A binder for this site on a pyridoxamine 5'-phosphate oxidase family protein from Microbacteriaceae faces a mixed chemical problem. Aromatic side chains lie among acidic and basic ones, across helices, loops and strands, so the binder must cover nonpolar surface while leaving nearby charges and backbone groups with either a partner or water. Every structure and outcome described here reflects a computational prediction of the interface, and none is a laboratory measurement.

Target sequence: MTDAEERPPMREMRSAECWERVEAAPYGRLGTYAGGEMDLFPVNHGVDRFSIVFRTAPGTKLLALTVDQDVLFQVDGIDGDEVFSIVIKGRANRVERDREIEAAERLDLVTWAPGRKDRWVRITPRDVQGRAFTLPAGLARPGG

Starting binder, an 89-residue minibinder: GKLRVELEVNIPNAEVLIKEDEEDGDIWITILVEVKGHVLGIIHAVEIKGKIYVVVNIIRPAKVKVEIKKDEDGEEYVRIIVEEPEEEQ

Structure prediction before any mutation:
């Protein structure tokens, strides 16, 4: 008689773990839906007061799509033998107040172009969902 | 000085996250309340130039009570109570 292999196929991540992983991630992806079209943008994000922040240049499609819009923000990664994916659904708005701008700049996101002013966007979270699963033994990486 | 928050969350299975930040000498306390990954609300408390501001952003049904109180030494603190809306009797 052969015992069935027993392993958890997937676990739901606690919210605190999700935020730690999102903050540690080197970049994320922003999903938008407007005018019947979906778009996906890589963004260099930070976490500030449980919100996602990033900057974009004036006149870009990305800035236009983040004026009071529902968005999806996603990160994924591999930590040892565990793969994770975190999706934050939320509301994107431009950061207009001086204090919010100063907070976003504290995240060390650099703008060097003289005379040009990038715009900061904040995603206020509405849903935070993270999932993690263990890679099969032949695919896992040591360490980590 | 030091901003103090007294928090009580009376919602079954709520996950409560608290983060303290300092900016330009001002203390920010942000509270995120979730149930099963759904954000019920985000609450910010901050003291700027001696005044306490509390911003409550409730996304899903919840009852939030906010009081700015004084302790025995006259120092202000914030009491925040988050609970389910009362609907049945």
């Amino acid at each position: 008689m052969t015992d069935a292999e027993e392993r958890p196929p997937m676990r739901e991540m606690r919210s605190a773990e999700c935020w730690e992983r999102v903050e540690a991630a080197p970049y994320g992806r922003l999903g938008t839906y407007a005018g019947g079209e979906m778009d996906l943008f890589p963004v260099n994000h930070g976490v500030d007061r449980f919100s996602i922040v990033f900057r974009t240049a004036p006149g870009t499609k990305l800035l236009a799509l983040t004026v009071d819009q529902d968005v999806l923000f996603q990160v994924d990664g591999i930590d040892g033998d565990e793969v994770f994916s975190i999706v934050i659904k939320g509301r994107a708005n431009r950061v207009e107040r001086d204090r919010e701008i100063e907070a976003a700049e504290r995240l060390d996101l650099v703008t060097w172009a003289p005379g040009r002013k990038d715009r900061w966007v904040r995603i206020t979270p509405r849903d935070v969902q993270g999932r993690a699963f263990t890679l099969p033994a032949g695919l896992a990486r040591p360490g980590g | 000085g030091k901003l103090r928050v007294e928090l009580e969350v009376n919602i079954p299975n709520a996950e409560v996250l608290i983060k303290e930040d300092e900016e330009d000498g001002d203390i920010w306390i942000t509270i995120l309340v979730e149930v099963k990954g759904h954000v019920l609300g985000i609450i910010h408390a901050v003291e700027i130039k001696g005044k306490i501001y509390v911003v409550v952003n409730i996304i899903r049904p919840a009852k939030v009570k906010v009081e700015i109180k004084k302790d025995e030494d006259g120092e202000e603190y914030v009491r925040i109570i988050v609970e389910e809306p009362e609907e049945e009797q």

In the starting model, binder L17, K19, T30 and L32 gather around target F50, with L32 also reaching W19, while binder W28, T30 and H44 lie against target R49. Binder G37 and V39 form backbone hydrogen bonds with target V128 and R126, and binder H38 and R60 engage target D127. Each mutant is compared with the baseline, the best design up to that point, and all replacements are in the binder.

Upon replacement of E to I at position 23, the complex is predicted to form far less readily. Binder E23, in the second strand, only grazes target R49, and the mutant cannot be placed reliably on the target. The replacement removes a negative charge near an arginine, but so faint a contact does not account for so large an effect. The starting design remains the baseline.

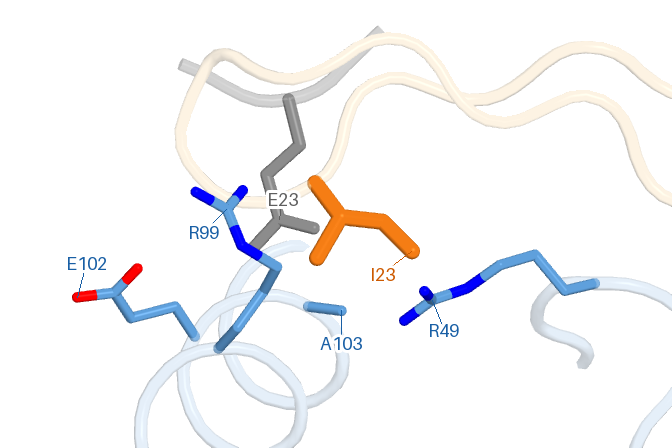
E to I at position 23, overlaid on the baseline pose near target R49, R99, E102 and A103, with the old side chain gray, the new one orange and target residues blue. Only one of the repeated predictions is pictured each time, with dashes for its possible hydrogen bonds; a bond that most other predictions lack is treated as absent in the text.

Together, E to D at position 15, D to G at positions 24 and 26, and R to W at position 60 push predicted binding sharply downward. In the baseline, binder E15 hydrogen-bonds to the backbone of target S15 and A16, while binder R60 bonds to the backbone of target R126 and forms a salt bridge with D127. Neither aspartate has a lasting contact. The mutant has no dependable pose and is discarded. Tryptophan cannot supply the salt bridge, and glycines may loosen the fold, but these effects are not separable.

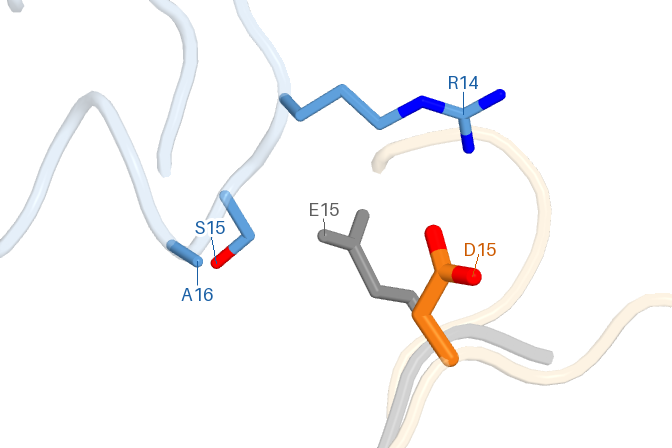
E to D at position 15, overlaid on the baseline pose beside target R14, S15 and A16.

Following E to Y at position 15, L to Y at 17, K to E at 19 and E to H at 23, predicted affinity falls far below the baseline. All lie in the second strand, where binder L17 rests against target S15, A16 and F50, and binder K19 also meets F50. No reliable complex emerges. The tyrosines may crowd the target surface, and the charge reversal at 19 may contribute. None is kept.

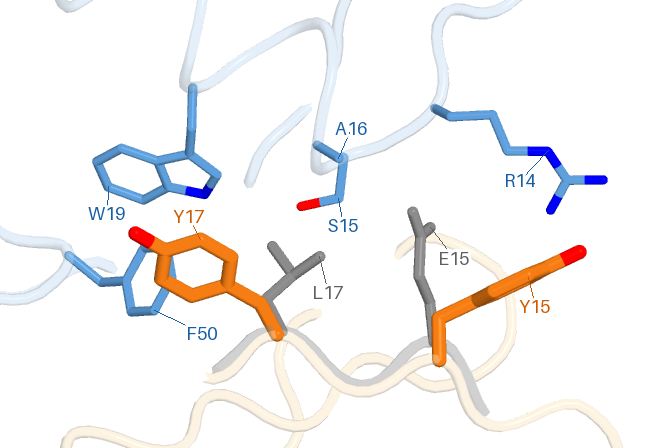
L to Y at position 17 and E to Y at 15, overlaid on the baseline pose with target R14, S15, A16, W19 and F50.

If D to L at position 26 is introduced, the predicted verdict is severe impairment. Binder D26, in the third strand, makes no persistent contact with the target, yet the leucine mutant has no well-defined placement. The contacts offer no explanation, and the aspartate stays.

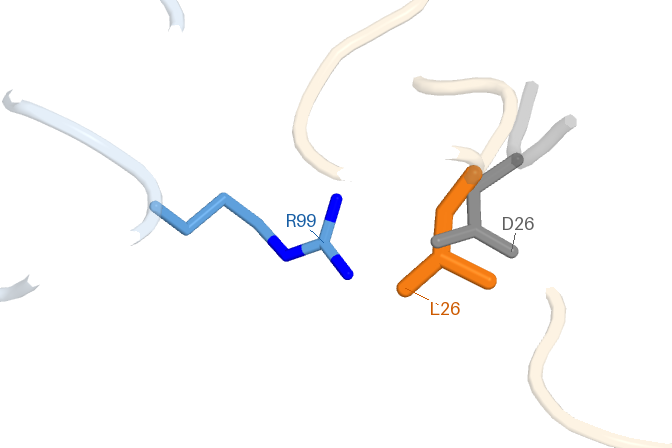
D to L at position 26, overlaid on the baseline pose near target R99.

With I to P at position 27, the modelled complex forms more readily. Neither side chain at this third-strand position touches the target consistently. Elsewhere, binder E15 gains a salt bridge with target R14 and gives up its packing and backbone hydrogen bond at target S15. Proline restricts the backbone and removes an amide hydrogen, so the benefit may arise indirectly through the shape of the strand. This mutant becomes the baseline.

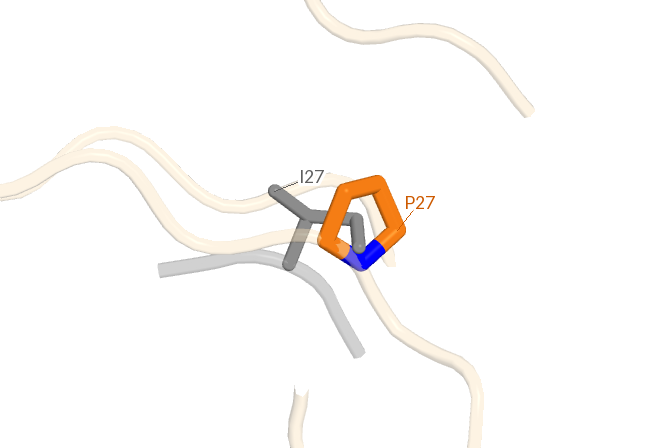
I to P at position 27, with no target residue close enough to be drawn.

The combination of L to P at position 32, G to A at 37 and I to L at 59 drives computed binding steeply downward. In the baseline, binder L32 covers part of target F50, binder G37 pairs backbone to backbone with target V128, and binder I59 leans on target R126. The mutant finds no credible pose and is dropped. Proline could interrupt the strand at the interface, and alanine could disfavor a loop conformation open to glycine, but neither is tested alone.

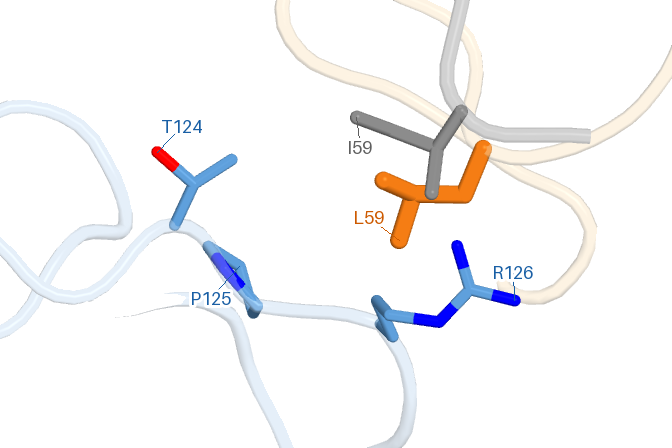
I to L at position 59, overlaid on the baseline pose with target T124, P125 and R126.

After T to G at position 30, E to R at 34 and V to A at 39, affinity is expected to decrease greatly. Binder T30 contacts target R49 and F50, binder E34 hydrogen-bonds to target S15, and binder V39 fits against target P125 and R126. The mutant's position is unresolved. Glycine and alanine offer less surface for packing, and arginine replaces a hydrogen-bond acceptor with a donor, any of which could contribute. The baseline stands.

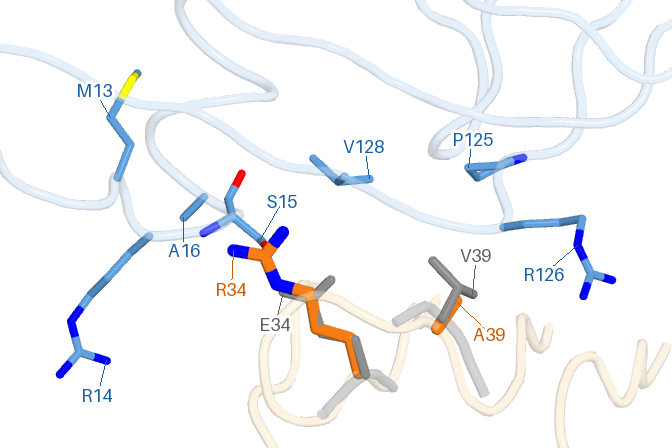
V to A at position 39 and E to R at 34, overlaid on the baseline pose among target residues including S15, P125 and R126.

If L to W at positions 17, I to W at 18, D to R at 24 and E to S at 34 are introduced, the prediction is a large impairment. Binder L17 sits between target S15, A16 and F50, and binder I18 just brushes F50. Binder D24 forms a salt bridge with target R106 in this baseline, and binder E34 bonds to target S15. No trustworthy pose remains. Bulky indole rings and a positive charge facing R106 are plausible causes, and the set is rejected.

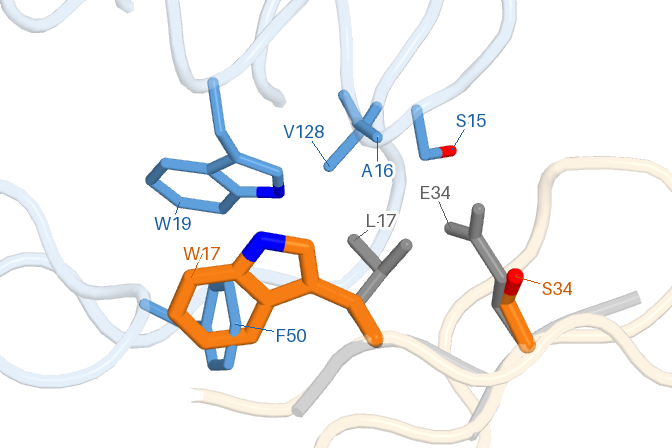
L to W at position 17 and E to S at 34, overlaid on the baseline pose with target S15, A16, W19, F50 and V128.

Upon T to N at position 30, E to D at 34 and E to P at 84, the complex is predicted to form more readily. Binder N30 meets target R49 and F50 as threonine does, and the shorter D34 preserves the hydrogen bond to target S15. Loop position 84 stays clear of the target. Binder E15 now touches target S15 again and hydrogen-bonds to the backbone of S15 and A16. This suggests a better seating against the target helix, although no single replacement can be credited. All three enter the baseline.

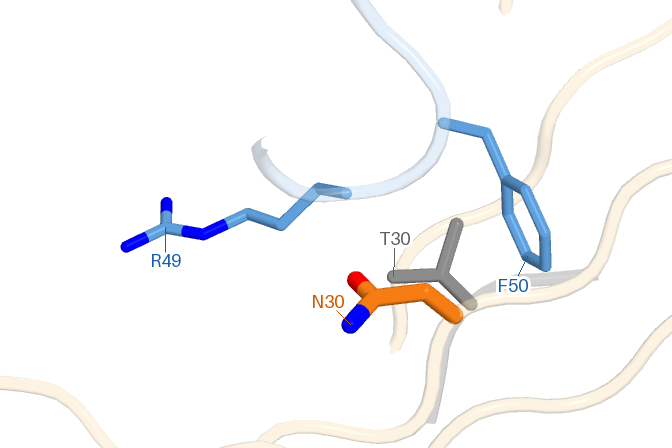
T to N at position 30, beside target R49 and F50.

Jointly, L to F at position 17, G to D at 37 and R to K at 60 send predicted binding far downward. Binder L17 now contacts target W19 as well as S15, A16 and F50, while binder G37 and R60 hold target V128, R126 and D127. The mutant has no reliable placement and is not retained. Aspartate adds bulk and charge where backbones meet, and lysine keeps the charge of arginine without its branched array of hydrogen-bond donors, so several causes are possible.

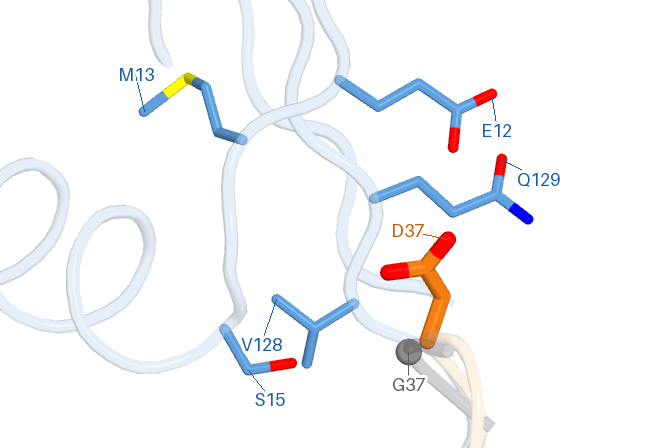
G to D at position 37, near target E12, M13, S15, V128 and Q129.

Following L to F at position 17, E to L at 23, I to K at 42 and R to H at 60, computed affinity decreases greatly from the baseline. There, binder E23 forms a salt bridge with target R49, and binder I42 lies against target F50 and P125. The mutant yields no convincing complex. Lysine brings a charge to a nonpolar patch, histidine is poorly suited to the salt bridge with target D127, and phenylalanine may again be too large. These remain inferences, and the baseline is unchanged.

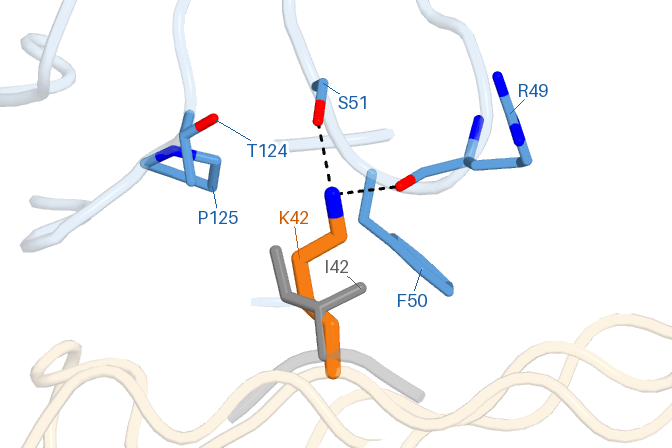
I to K at position 42, with target R49, F50, S51, T124 and P125.

If W to Y at position 28 is introduced, the predicted verdict is essentially no change. Binder W28 lies against target R49, whereas the smaller tyrosine makes no lasting contact. Binder E23 also trades its salt bridge with R49 for packing against target R106. The ring contact and salt bridge therefore appear dispensable or compensated here. With no gain, W28 is retained.

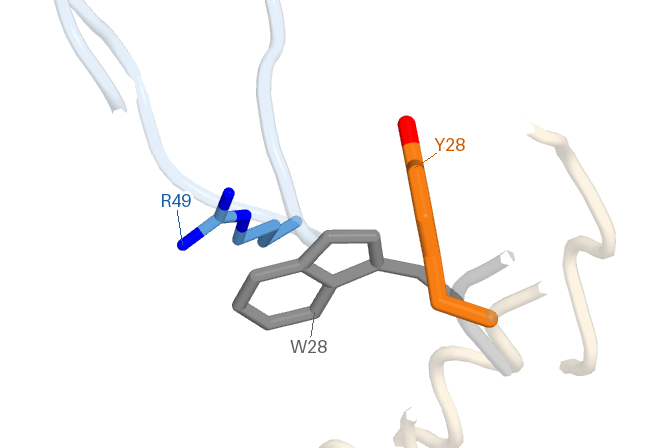
W to Y at position 28, next to target R49.

With H to R at position 38, the modelled complex forms about as readily. Binder H38 hydrogen-bonds to target D127, but arginine only skims R126 and D127, forming no salt bridge despite its charge. Binder K19 loses contact with target F50, binder W28 and E23 lose theirs with target R49, and E23 meets target R106. The histidine bond seems not to be essential, but H38 stays.

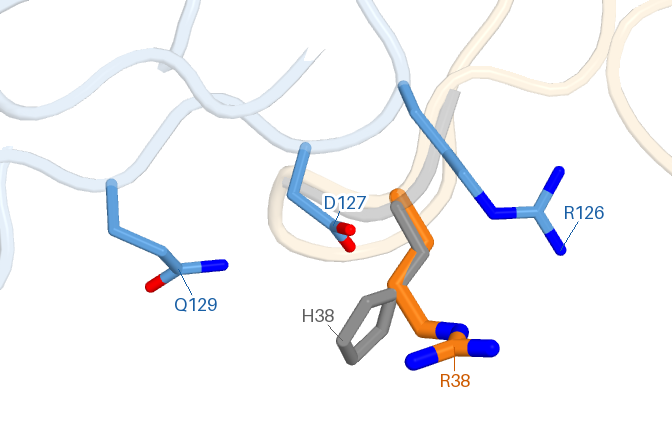
H to R at position 38, near target R126, D127 and Q129.

Taken together, K to R at position 19, E to I at 23, Y to H at 53 and V to I at 55 push predicted binding upward. Binder R19, like the lysine, forms a salt bridge with the target's E23 and rests on F50. Binder I23 exchanges the glutamate's salt bridge with target R49 for packing against R49 and A103. Positions 53 and 55, in the fifth strand, remain out of contact. The same isoleucine is strongly unfavorable alone in the starting design, so its effect apparently depends on the surrounding sequence, and it cannot be given the credit here. All four are carried forward.

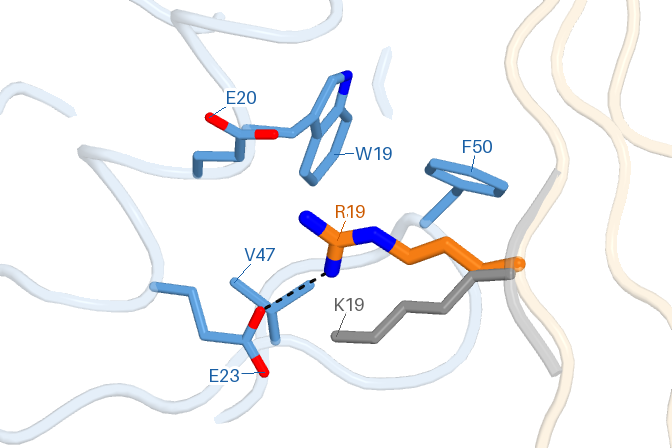
K to R at position 19, with target W19, E20, E23, V47 and F50.

After D to E at position 21, N to S at 30, H to Q at 38 and H to Y at 53, affinity is predicted to decrease relative to the baseline. Binder E21, like D21, lies near the similarly charged target D48, and binder S30 still meets target R49 and F50. Binder Q38 loses the hydrogen bond to target D127, and position 53 makes no contact. Since arginine at 38 loses that bond without penalty, the loss alone is an unconvincing explanation. The cause is unresolved, and none is kept.

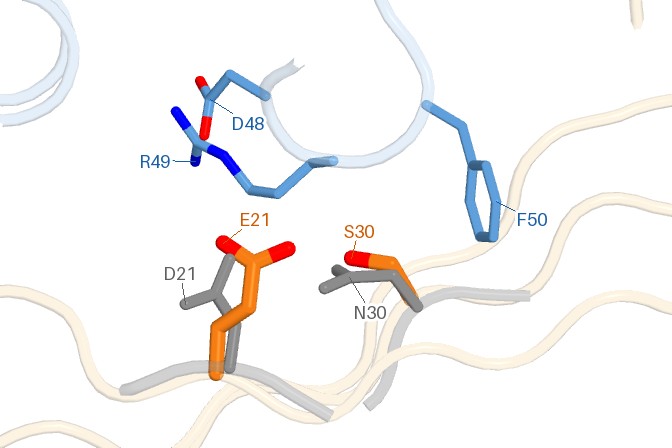
N to S at position 30 and D to E at 21, beside target D48, R49 and F50.

If E to S at position 15 is introduced, no appreciable change in binding is expected. Binder E15 contacts target R14 and S15 and hydrogen-bonds to the backbone of S15 and A16, whereas serine only grazes target S15. These exposed interactions apparently contribute little net benefit, perhaps because water competes for them. E15 remains in the baseline.

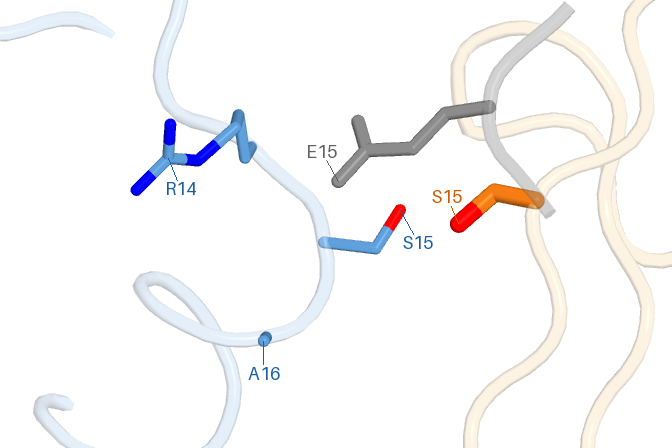
E to S at position 15, beside target R14, S15 and A16.

Upon E to R at position 15, R to M at 19 and R to K at 60, the complex is predicted to form far less readily. Binder R15 and K60 have no lasting target contact, so the bonds from position 60 to target R126 and D127 disappear. Binder M19 still touches target F50 but cannot form the salt bridge with the target's E23. Because serine is tolerated at 15, the losses at 19 and 60 are the likelier causes, although arginine near target R14 could also be repelled. The mutant is discarded.

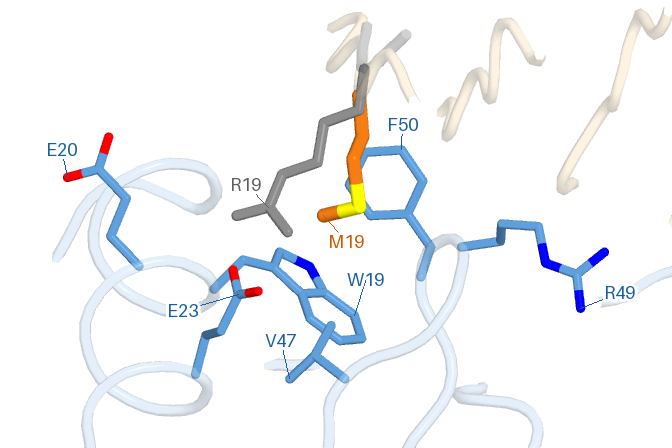
R to M at position 19, among target W19, E20, E23, V47, R49 and F50.

The best design overall carries R19, I23, P27, N30, D34, H53, I55 and P84. It has a confidently modelled interface and is predicted to bind far better than the start.

Final sequence: GKLRVELEVNIPNAEVLIREDEIDGDPWINILVDVKGHVLGIIHAVEIKGKIHVIVNIIRPAKVKVEIKKDEDGEEYVRIIVEPPEEEQ

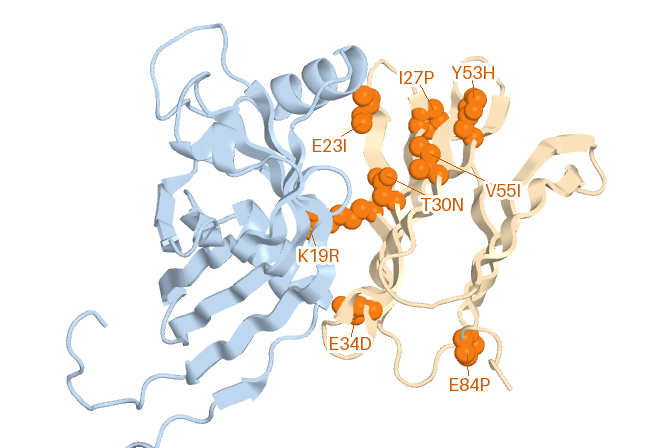
The final complex, with the target pale blue, the binder pale orange and side chains that differ from the start shown as orange spheres.

Against this target, the predictions favor medium-sized nonpolar side chains at binder positions 17, 32 and 42, covering target F50 and its neighbors W19 and P125, with V39 and I59 against target R126. They favor glycine at 37, which joins V39 in backbone pairing with the target strand. The preferred polar partners are a basic residue at 19 for the target's E23, an acidic one at 34 for target S15, and arginine at 60 for target D127 and the R126 backbone. Asparagine at 30 suits target R49 and F50. Most of these preferences rest on combined replacements, whereas the benefit of proline at 27 and the tolerance for S15, Y28 and R38 in the binder are each seen in isolation.

The predictions disfavor leucine at 26, and isoleucine at 23 in the starting sequence, though it is accommodated in the final one. Aromatic rings at 17, any tested side chain at 37, lysine at 42 and loss of arginine at 60 occur only in mutants with much weaker predicted binding, and are best avoided even though none is individually shown to be responsible.